Interviewer: The target is an acyltransferase from Gammaproteobacteria: MSIQNLAPLLVVGESTGSINLDGAEDFHAALSSMVGQAQSTVMLFTQELDPELYDQAEFIKAVSDTARSNKRCEIHILICNSSKVARSGHRLIELQKRLSSAIKIHNIPDTEPANNGEFVIVDGIAITHRFSMGFMQGSCEFKSPSEAQKKARYFDRVWRASSPCQEFRRLGI

The starting minibinder is: SEELEAELEALIEEARELKAEVQAYEAMLAADPGNGPIQRSLRRARRRFAAVTNKMIRVYKLMQQ

Computed backbone of the complex, before any changes:
């Protein structure tokens, strides 16, 4: 039994307990459910915007629906190394270009200390965390305001020092 | 175990039914916002939903051990 049957029933800010994620399908279920419930913020801290996690139909739909249905929701993405997806393409990048007021992608500055973390925070309350880029293992918690707020403050500090990804900007806009 | 799997399946089904019940009361209340009996039914359904989903998570975590 995997999380796939549970995730649609979990509620950001209400469902308690950490759930282990094992394999890409567990992440897809957790991420699509969590992001689809966002009311104010989605913060994605990623190394390379792994297509196996983030270039997937259910995740793209969750981001698109959230961005279109809630104009006040800000979707911010910090990426360490954008060159790989810039060469190969990525549906989340295509979506950002169409919804540029809601979705922003910035490079993590070279001056930041190394951080191998990969996480998504929704509304400063919920968190999905991938432990290591080389493995599809992690956890999610739909109500963890202390942990989520701590990581959100870190994300905000890095965001303020970051700059938009040049590789994804349209010329003349 | 088979017992935990059966319990989890029952909790998931109960949670789905309660989610539908909550959504139905929310729609009724949107059409009639001052309805006291509907407000009370919605609060009760939400409490039951939260209790079932939190137990569902606890059972799922036991299965992961």
């Amino acid at each position: 039994m995997s999380i796939q049957n549970l995730a649609p029933l979990l509620v950001v800010g209400e469902s308690t307990g950490s759930i282990n994620l094992d394999g890409a399908e567990d992440f897809h279920a957790a991420l699509s459910s969590m992001v689809g419930q966002a009311q104010s913020t989605v913060m994605l801290f990623t190394q390379e915007l792994d297509p196996e996690l983030y270039d997937q139909a259910e995740f793209i739909k969750a981001v698109s629906d959230t961005a279109r249905s809630n104009k006040r929701c800000e979707i911010h993405i910090l990426i360490c190394n954008s060159s790989k997806v810039a060469r190969s393409g990525h549906r989340l990048i295509e979506l950002q270009k169409r919804l540029s007021s809601a979705i922003k992608i910035h490079n993590i500055p070279d001056t930041e200390p190394a951080n191998n973390g990969e996480f998504v925070i929704v509304d400063g309350i919920a968190i999905t965390h991938r432990f290591s880029m080389g493995f599809m293992q992690g956890s999610c918690e739909f109500k963890s305001p202390s942990e989520a707020q701590k990581k959100a403050r870190y994300f905000d500090r890095v965001w303020r020092a970051s700059s938009p990804c040049q590789e994804f900007r349209r010329l003349g806009i | 175990s088979e017992e935990l799997e059966a319990e989890l399946e029952a909790l998931i089904e109960e949670a789905r039914e309660l989610k539908a019940e909550v959504q139905a009361y929310e729609a009724m209340l949107a059409a009639d916002p001052g309805n006291g009996p509907i407000q009370r039914s919605l609060r009760r359904a939400r409490r039951r939903f939260a209790a079932v989903t939190n137990k569902m998570i606890r059972v799922y975590k036991l299965m992961q051990q």

Every structure and outcome we discuss is a computed prediction, plausible but not confirmed by measurement.

How does the binder fare with glutamine in place of Tyr60 and aspartate in place of Lys61, both on its second helix?

Designer: It is predicted to bind far worse. Tyr60 rests against the target's Ser2, Ile3, Leu6 and Ile19, and Lys61 hydrogen-bonds to the target backbone at Ser18. With both replaced, no reliable placement emerges, so the starting design remains the current lead.

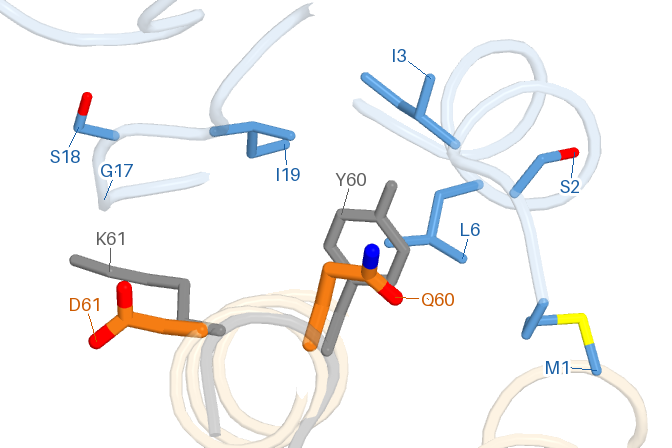
Glutamine in place of Tyr60 and aspartate in place of Lys61 (old side chains gray, new orange), near target Ile3, Leu6 and Ser18 (blue). Dashes in these pictures mark polar contacts in a single prediction; a bond that most other predictions lack is treated as absent in the text.

Interviewer: What about lysine in place of Arg16, aspartate in place of Lys61 and serine in place of Met63?

Designer: The calculation disfavors it. Lys16, on the first helix, still meets target Leu9, and Met63 has little contact to lose. But the short, acidic Asp61 lets go of target Ser18, and binder Gln64 loses its hydrogen bond to target Asn20.

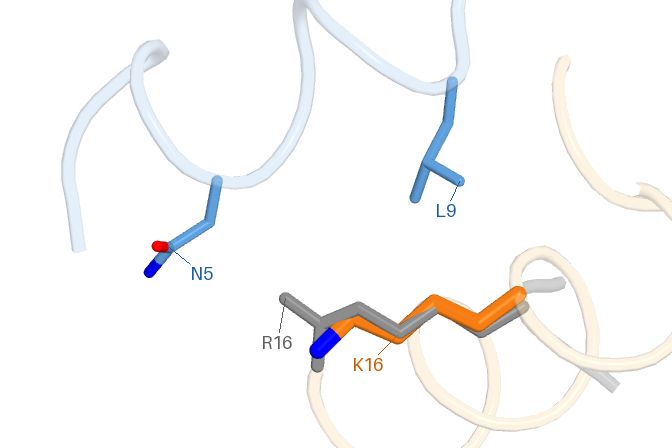
Lysine in place of Arg16, near target Asn5 and Leu9.

Interviewer: And leucine in place of Ala15, leucine in place of Met56 and asparagine in place of Tyr60?

Designer: This candidate is expected to be a much weaker binder, with no dependable bound arrangement. Losing the aromatic ring is a plausible cause, though Ala15 and Met56 both touch target Leu9 and their mutations may contribute.

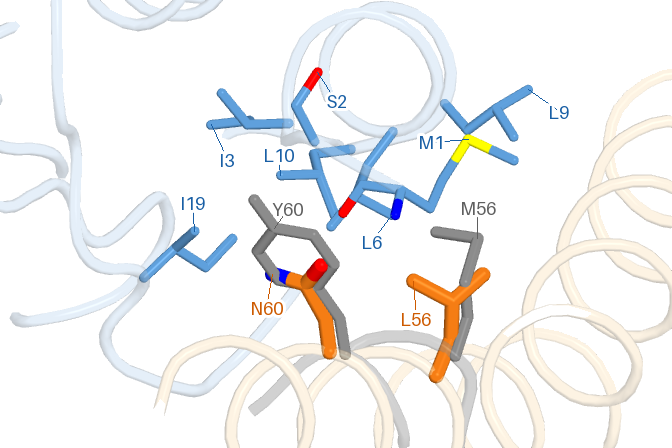
Asparagine in place of Tyr60 and leucine in place of Met56, near target Ile3, Leu6 and Leu9.

Interviewer: Lysine in place of Arg16, with isoleucine in place of Met56?

Designer: It is predicted to bind worse. The branched Ile56 keeps target Leu6 but misses Leu9, which also slips from binder Ala15 and only grazes Lys16. Poorer cover for that hydrophobic residue may be the cost.

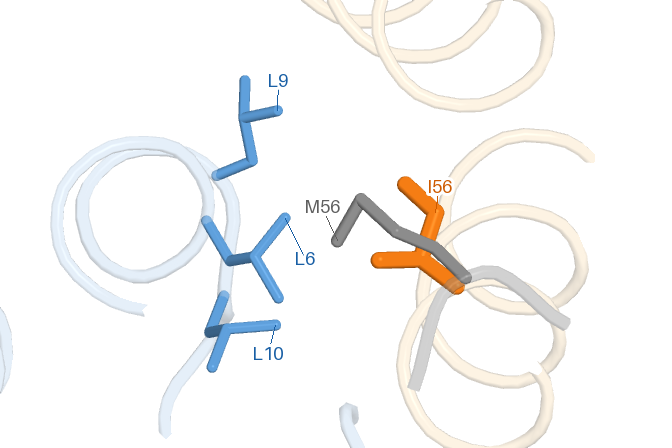
Isoleucine in place of Met56, near target Leu6 and Leu9.

Interviewer: How about threonine in place of Ile12, glutamate in place of Lys19 and isoleucine in place of Tyr60?

Designer: That is strongly disfavored by the calculation. Of the tyrosine's target partners, Ile60 keeps only Leu6. Glu19 cannot donate the hydrogen bond that lysine gives to the backbone of target Pro8.

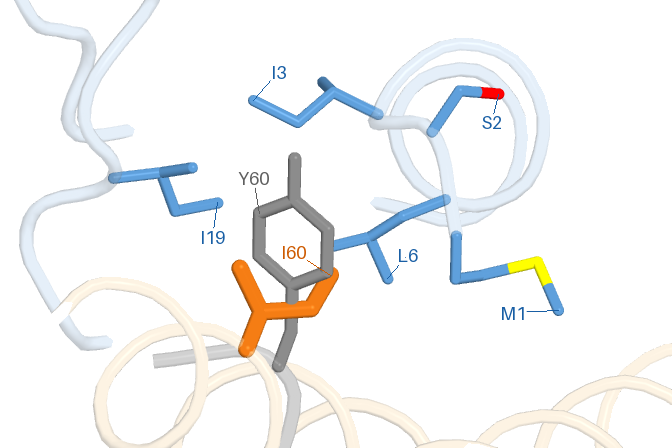
Isoleucine in place of Tyr60, near target Ile3, Leu6 and Ile19.

Interviewer: Proline in place of Leu8, alanine in place of Phe49 and arginine in place of Ile57?

Designer: A far weaker binder is expected, and its placement is uncertain. Proline may distort the first helix, alanine removes the ring lying against target Val11, and arginine brings charge between target Leu10 and Ile19. Any could be responsible.

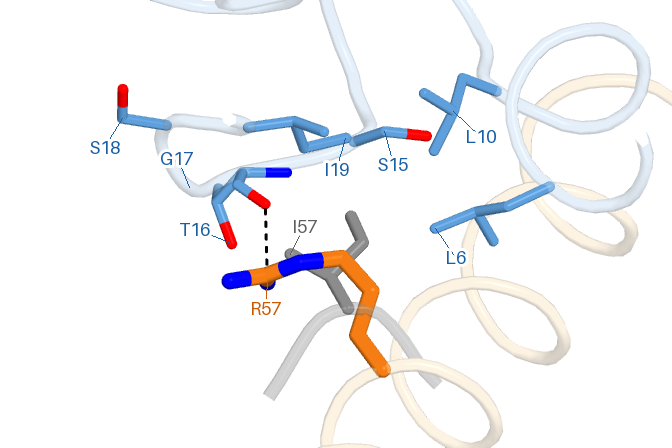
Arginine in place of Ile57, near target Leu10 and Ile19.

Interviewer: What happens with leucine in place of Lys19 and alanine in place of Ile57?

Designer: The candidate is predicted to bind much worse. Ile57 fits against target Leu10, Ile19 and the loop from Ser15 to Gly17, a surface alanine scarcely reaches. The hydrogen bonds to target Pro8 and Ser18 also disappear.

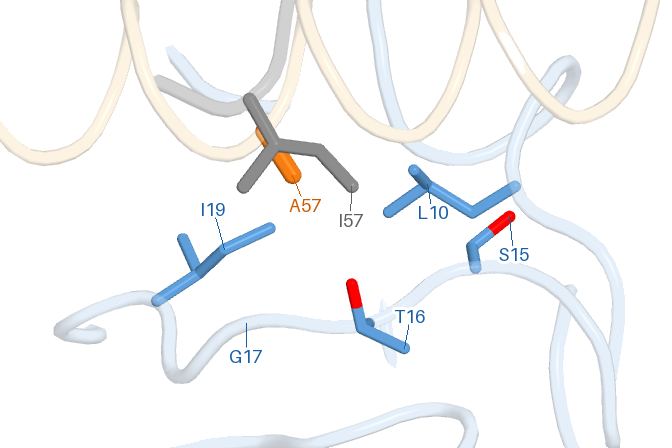
Alanine in place of Ile57, near target Leu10, Thr16 and Ile19.

Interviewer: Tyrosine in place of Ala15 and leucine in place of Thr53?

Designer: The calculation heavily disfavors the pair and finds no convincing way to seat the binder. Both original residues are small and lie near target Leu9, so crowding is a reasonable guess.

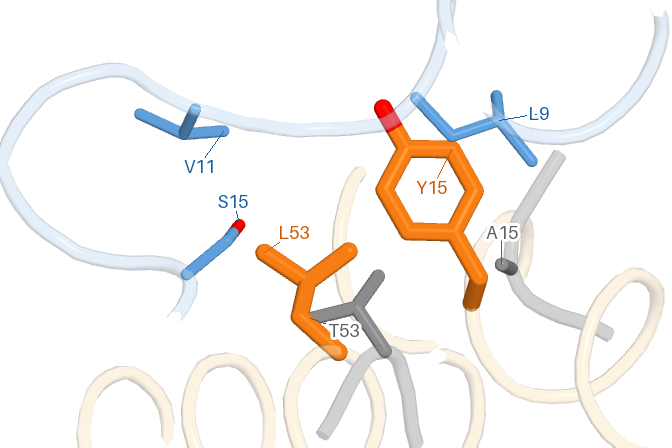
Leucine in place of Thr53 and tyrosine in place of Ala15, near target Leu9 and Ser15.

Interviewer: Alanine in place of Met56 and arginine in place of Lys61?

Designer: This candidate is predicted to bind better and becomes the current lead. Arg61 preserves the hydrogen bond to target Ser18, while Ala56 gives up most of methionine's contact. Binder Ile12 now meets target Asn5, and binder Phe49 reaches target Leu9, but other contacts fade, so the gain has no clear explanation.

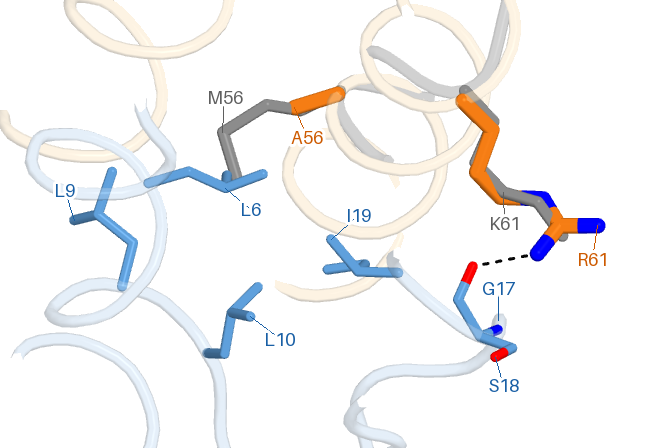
Arginine in place of Lys61 and alanine in place of Met56, near target Leu6 and Ser18.

Interviewer: From there, valine in place of Ala56 and tyrosine in place of Ile57?

Designer: It is expected to be a much weaker binder, without a trustworthy bound structure. Tyrosine may be too bulky for isoleucine's space between target Leu10 and Ile19, although valine could share the blame.

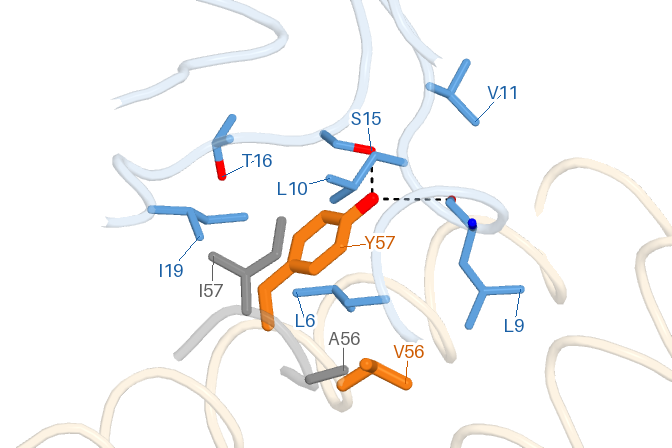
Tyrosine in place of Ile57 and valine in place of Ala56, near target Leu6, Leu10 and Ile19.

Interviewer: What of isoleucine in place of Lys19 and arginine in place of Gln64?

Designer: The calculation disfavors them. Arg64 trades a hydrogen bond with target Asn20 for a salt bridge with target Asp26, while Ile19 loses the bond to target Pro8. The new charge pair apparently fails to cover the losses.

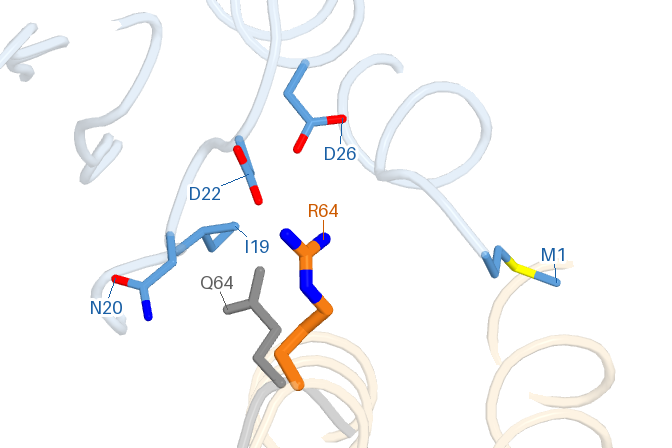
Arginine in place of Gln64, near target Asn20 and Asp26.

Interviewer: Histidine in place of Phe49, tyrosine in place of Arg61 and tryptophan in place of Met63?

Designer: Worse binding is predicted. His49 hydrogen-bonds to the backbone of target Leu9 but gives up hydrophobic contact there and at Val11. Tyr61 loses target Ser18, and Trp63 simply keeps methionine's contact with target Met1.

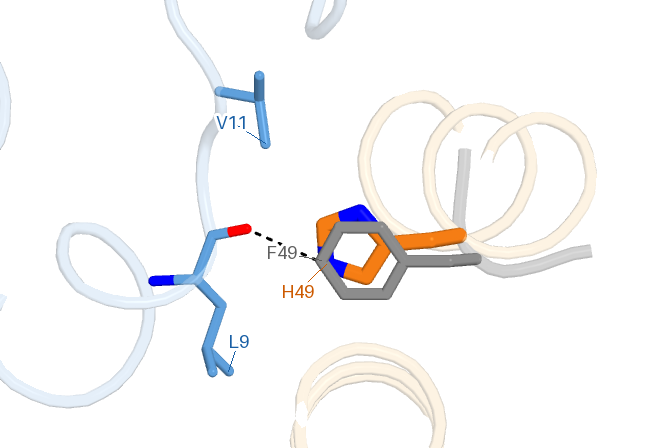
Histidine in place of Phe49, near target Leu9 and Val11.

Interviewer: And threonine in place of Phe49, with histidine in place of Asn54?

Designer: A weaker binder is expected. The small Thr49 leaves target Leu9 and Val11. His54 bonds to the target backbone at Glu14 instead of Thr16, and binder Ile57 loses part of its hold on that loop.

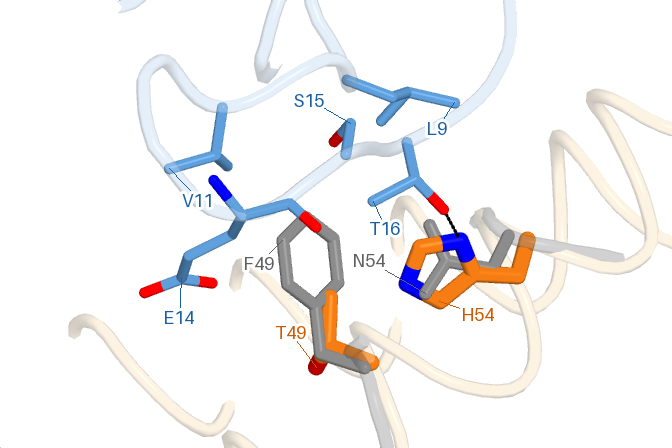
Histidine in place of Asn54 and threonine in place of Phe49, near target Val11, Glu14 and Thr16.

Interviewer: Valine in place of Ile57 and lysine in place of Arg61?

Designer: Predicted binding is about the same, so the current lead stays. Val57 still meets target Gly17 and Ile19, and Lys61 lies against target Ser18 without the hydrogen bond. Keeping similar chemistry seems to suffice despite the reduced contact.

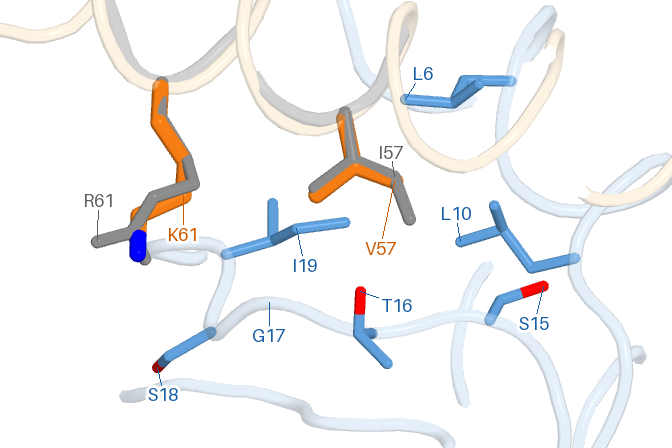
Valine in place of Ile57 and lysine in place of Arg61, near target Gly17, Ser18 and Ile19.

Interviewer: How about arginine in place of Phe49 and tryptophan in place of Tyr60?

Designer: The calculation favors this candidate, making it the current lead. Arg49 keeps contact with target Val11 and adds a salt bridge to target Glu14, which also gains a hydrogen bond from binder Ala50's backbone. Trp60's broad ring covers target Met1, Ser2, Ile3 and Leu6, though not Ile19, and binder Gln64 releases target Asn20. Either mutation could drive the gain.

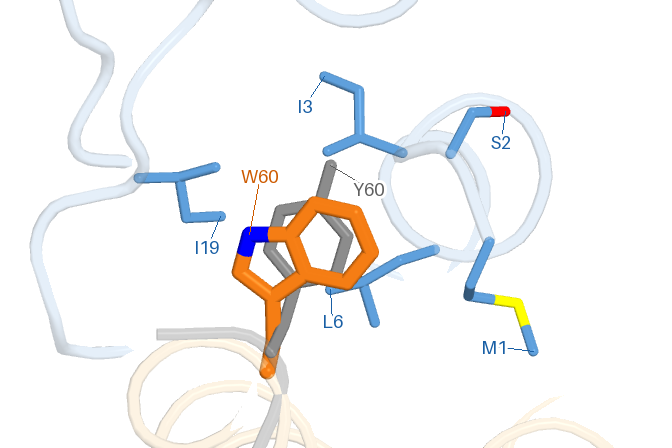
Tryptophan in place of Tyr60, near target Met1, Ile3 and Leu6.

Interviewer: Glutamate in place of Met28 and serine in place of Asn35?

Designer: Binding is predicted to be essentially unchanged, and neither is kept. Position 28 lies in the first helix and 35 in a loop, with no lasting target contact before or after.

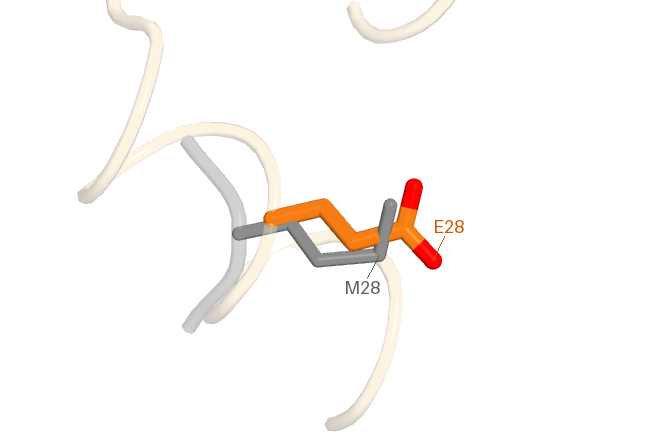
Glutamate in place of Met28, with no target residue close enough to show.

Interviewer: Glutamine in place of the binder's Glu14, methionine in place of Ala56 and glutamate in place of Arg58?

Designer: This is expected to be a stronger binder and becomes the current lead. Met56 again reaches target Leu6 and Leu9, while the other positions make no sustained contact. Restored hydrophobic packing may help in this setting, but an earlier candidate improves while losing that methionine, and the altered charges could matter too.

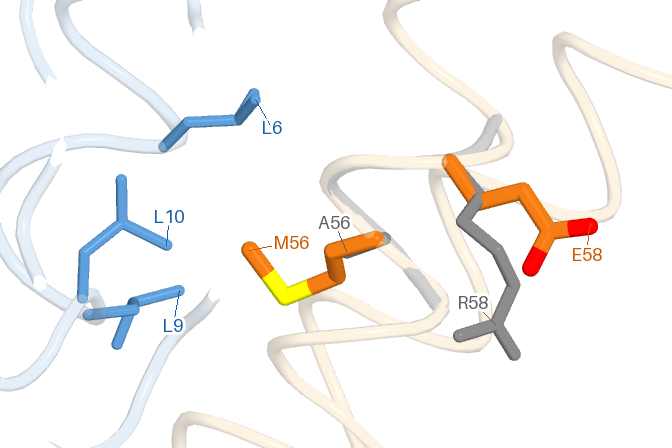
Methionine in place of Ala56 and glutamate in place of Arg58, near target Leu6 and Leu9.

Interviewer: Glycine in place of Ala50 and phenylalanine in place of Met56?

Designer: That candidate is predicted to bind far worse. Gly50 loses the hydrogen bond and most contact with target Glu14, and glycine tends to loosen helices. Phe56 adds target Leu10 to methionine's partners, so touching more residues does not guarantee a gain.

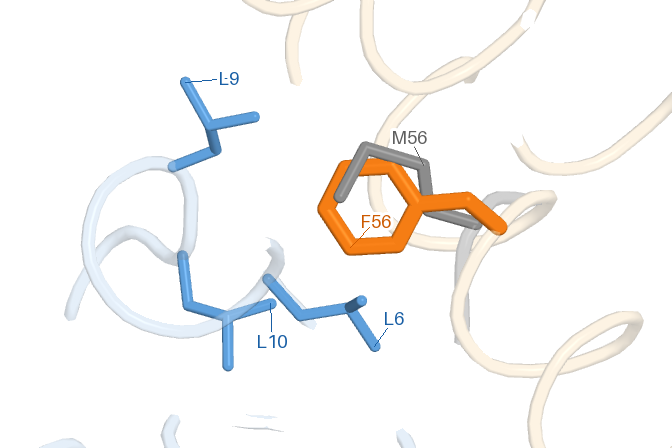
Phenylalanine in place of Met56, near target Leu6, Leu9 and Leu10.

Interviewer: Valine in place of Ile12 and isoleucine in place of Met56?

Designer: The calculation sees little difference, and the current lead stands. Val12 retains target Met1 and Leu9. Ile56 again misses Leu9, this time without an evident penalty, suggesting that the contact's value depends on its surroundings.

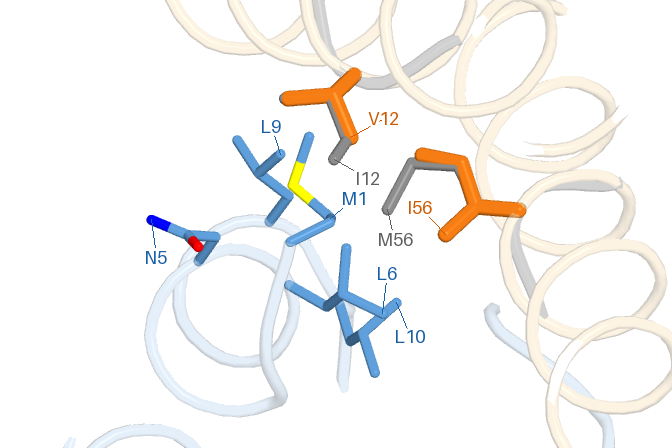
Valine in place of Ile12 and isoleucine in place of Met56, near target Met1, Leu6 and Leu9.

Interviewer: Which design is best overall?

Designer: The one carrying Gln14, Arg49, Glu58, Trp60 and Arg61, with Met56 restored. It is predicted to bind far better than the start, with a confidently modelled interface: SEELEAELEALIEQARELKAEVQAYEAMLAADPGNGPIQRSLRRARRRRAAVTNKMIEVWRLMQQ

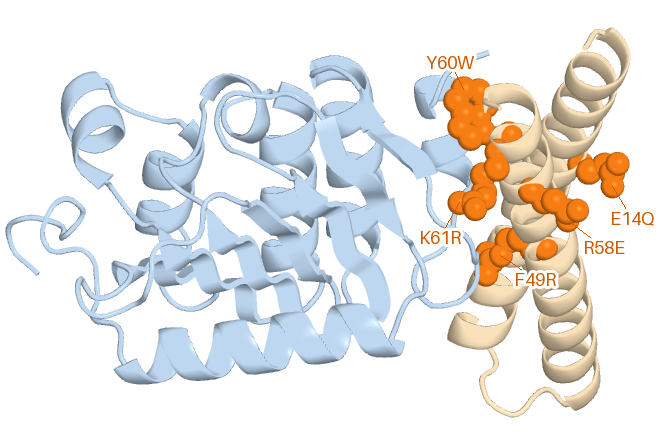
The final complex, with the target pale blue, the binder pale orange and side chains that differ from the start as orange spheres.

Interviewer: What does this target want from a binder?

Designer: The predictions favor a hydrophobic core on the binder's second helix: a large aromatic at 60 over the target's first residues, and isoleucine or valine at 57 beside target Ile19. Methionine suits 56, though smaller side chains can serve. On the first helix, Ile12, Ala15 and Arg16 cover target Leu9.

Around that core, they favor arginine at 49 for target Val11 and Glu14, alanine at 50, and a long, positive side chain at 61 beside target Ser18. Binder Lys19 and Asn54 supply hydrogen bonds to the target backbone at Pro8 and Thr16.

Because the mutations come in groups, each preference is an inference. With that caution, the predictions argue against losing the ring at 60, against tiny, charged or aromatic residues at 57, against added bulk at 15 and 53, and against proline or glycine in the contacting helices.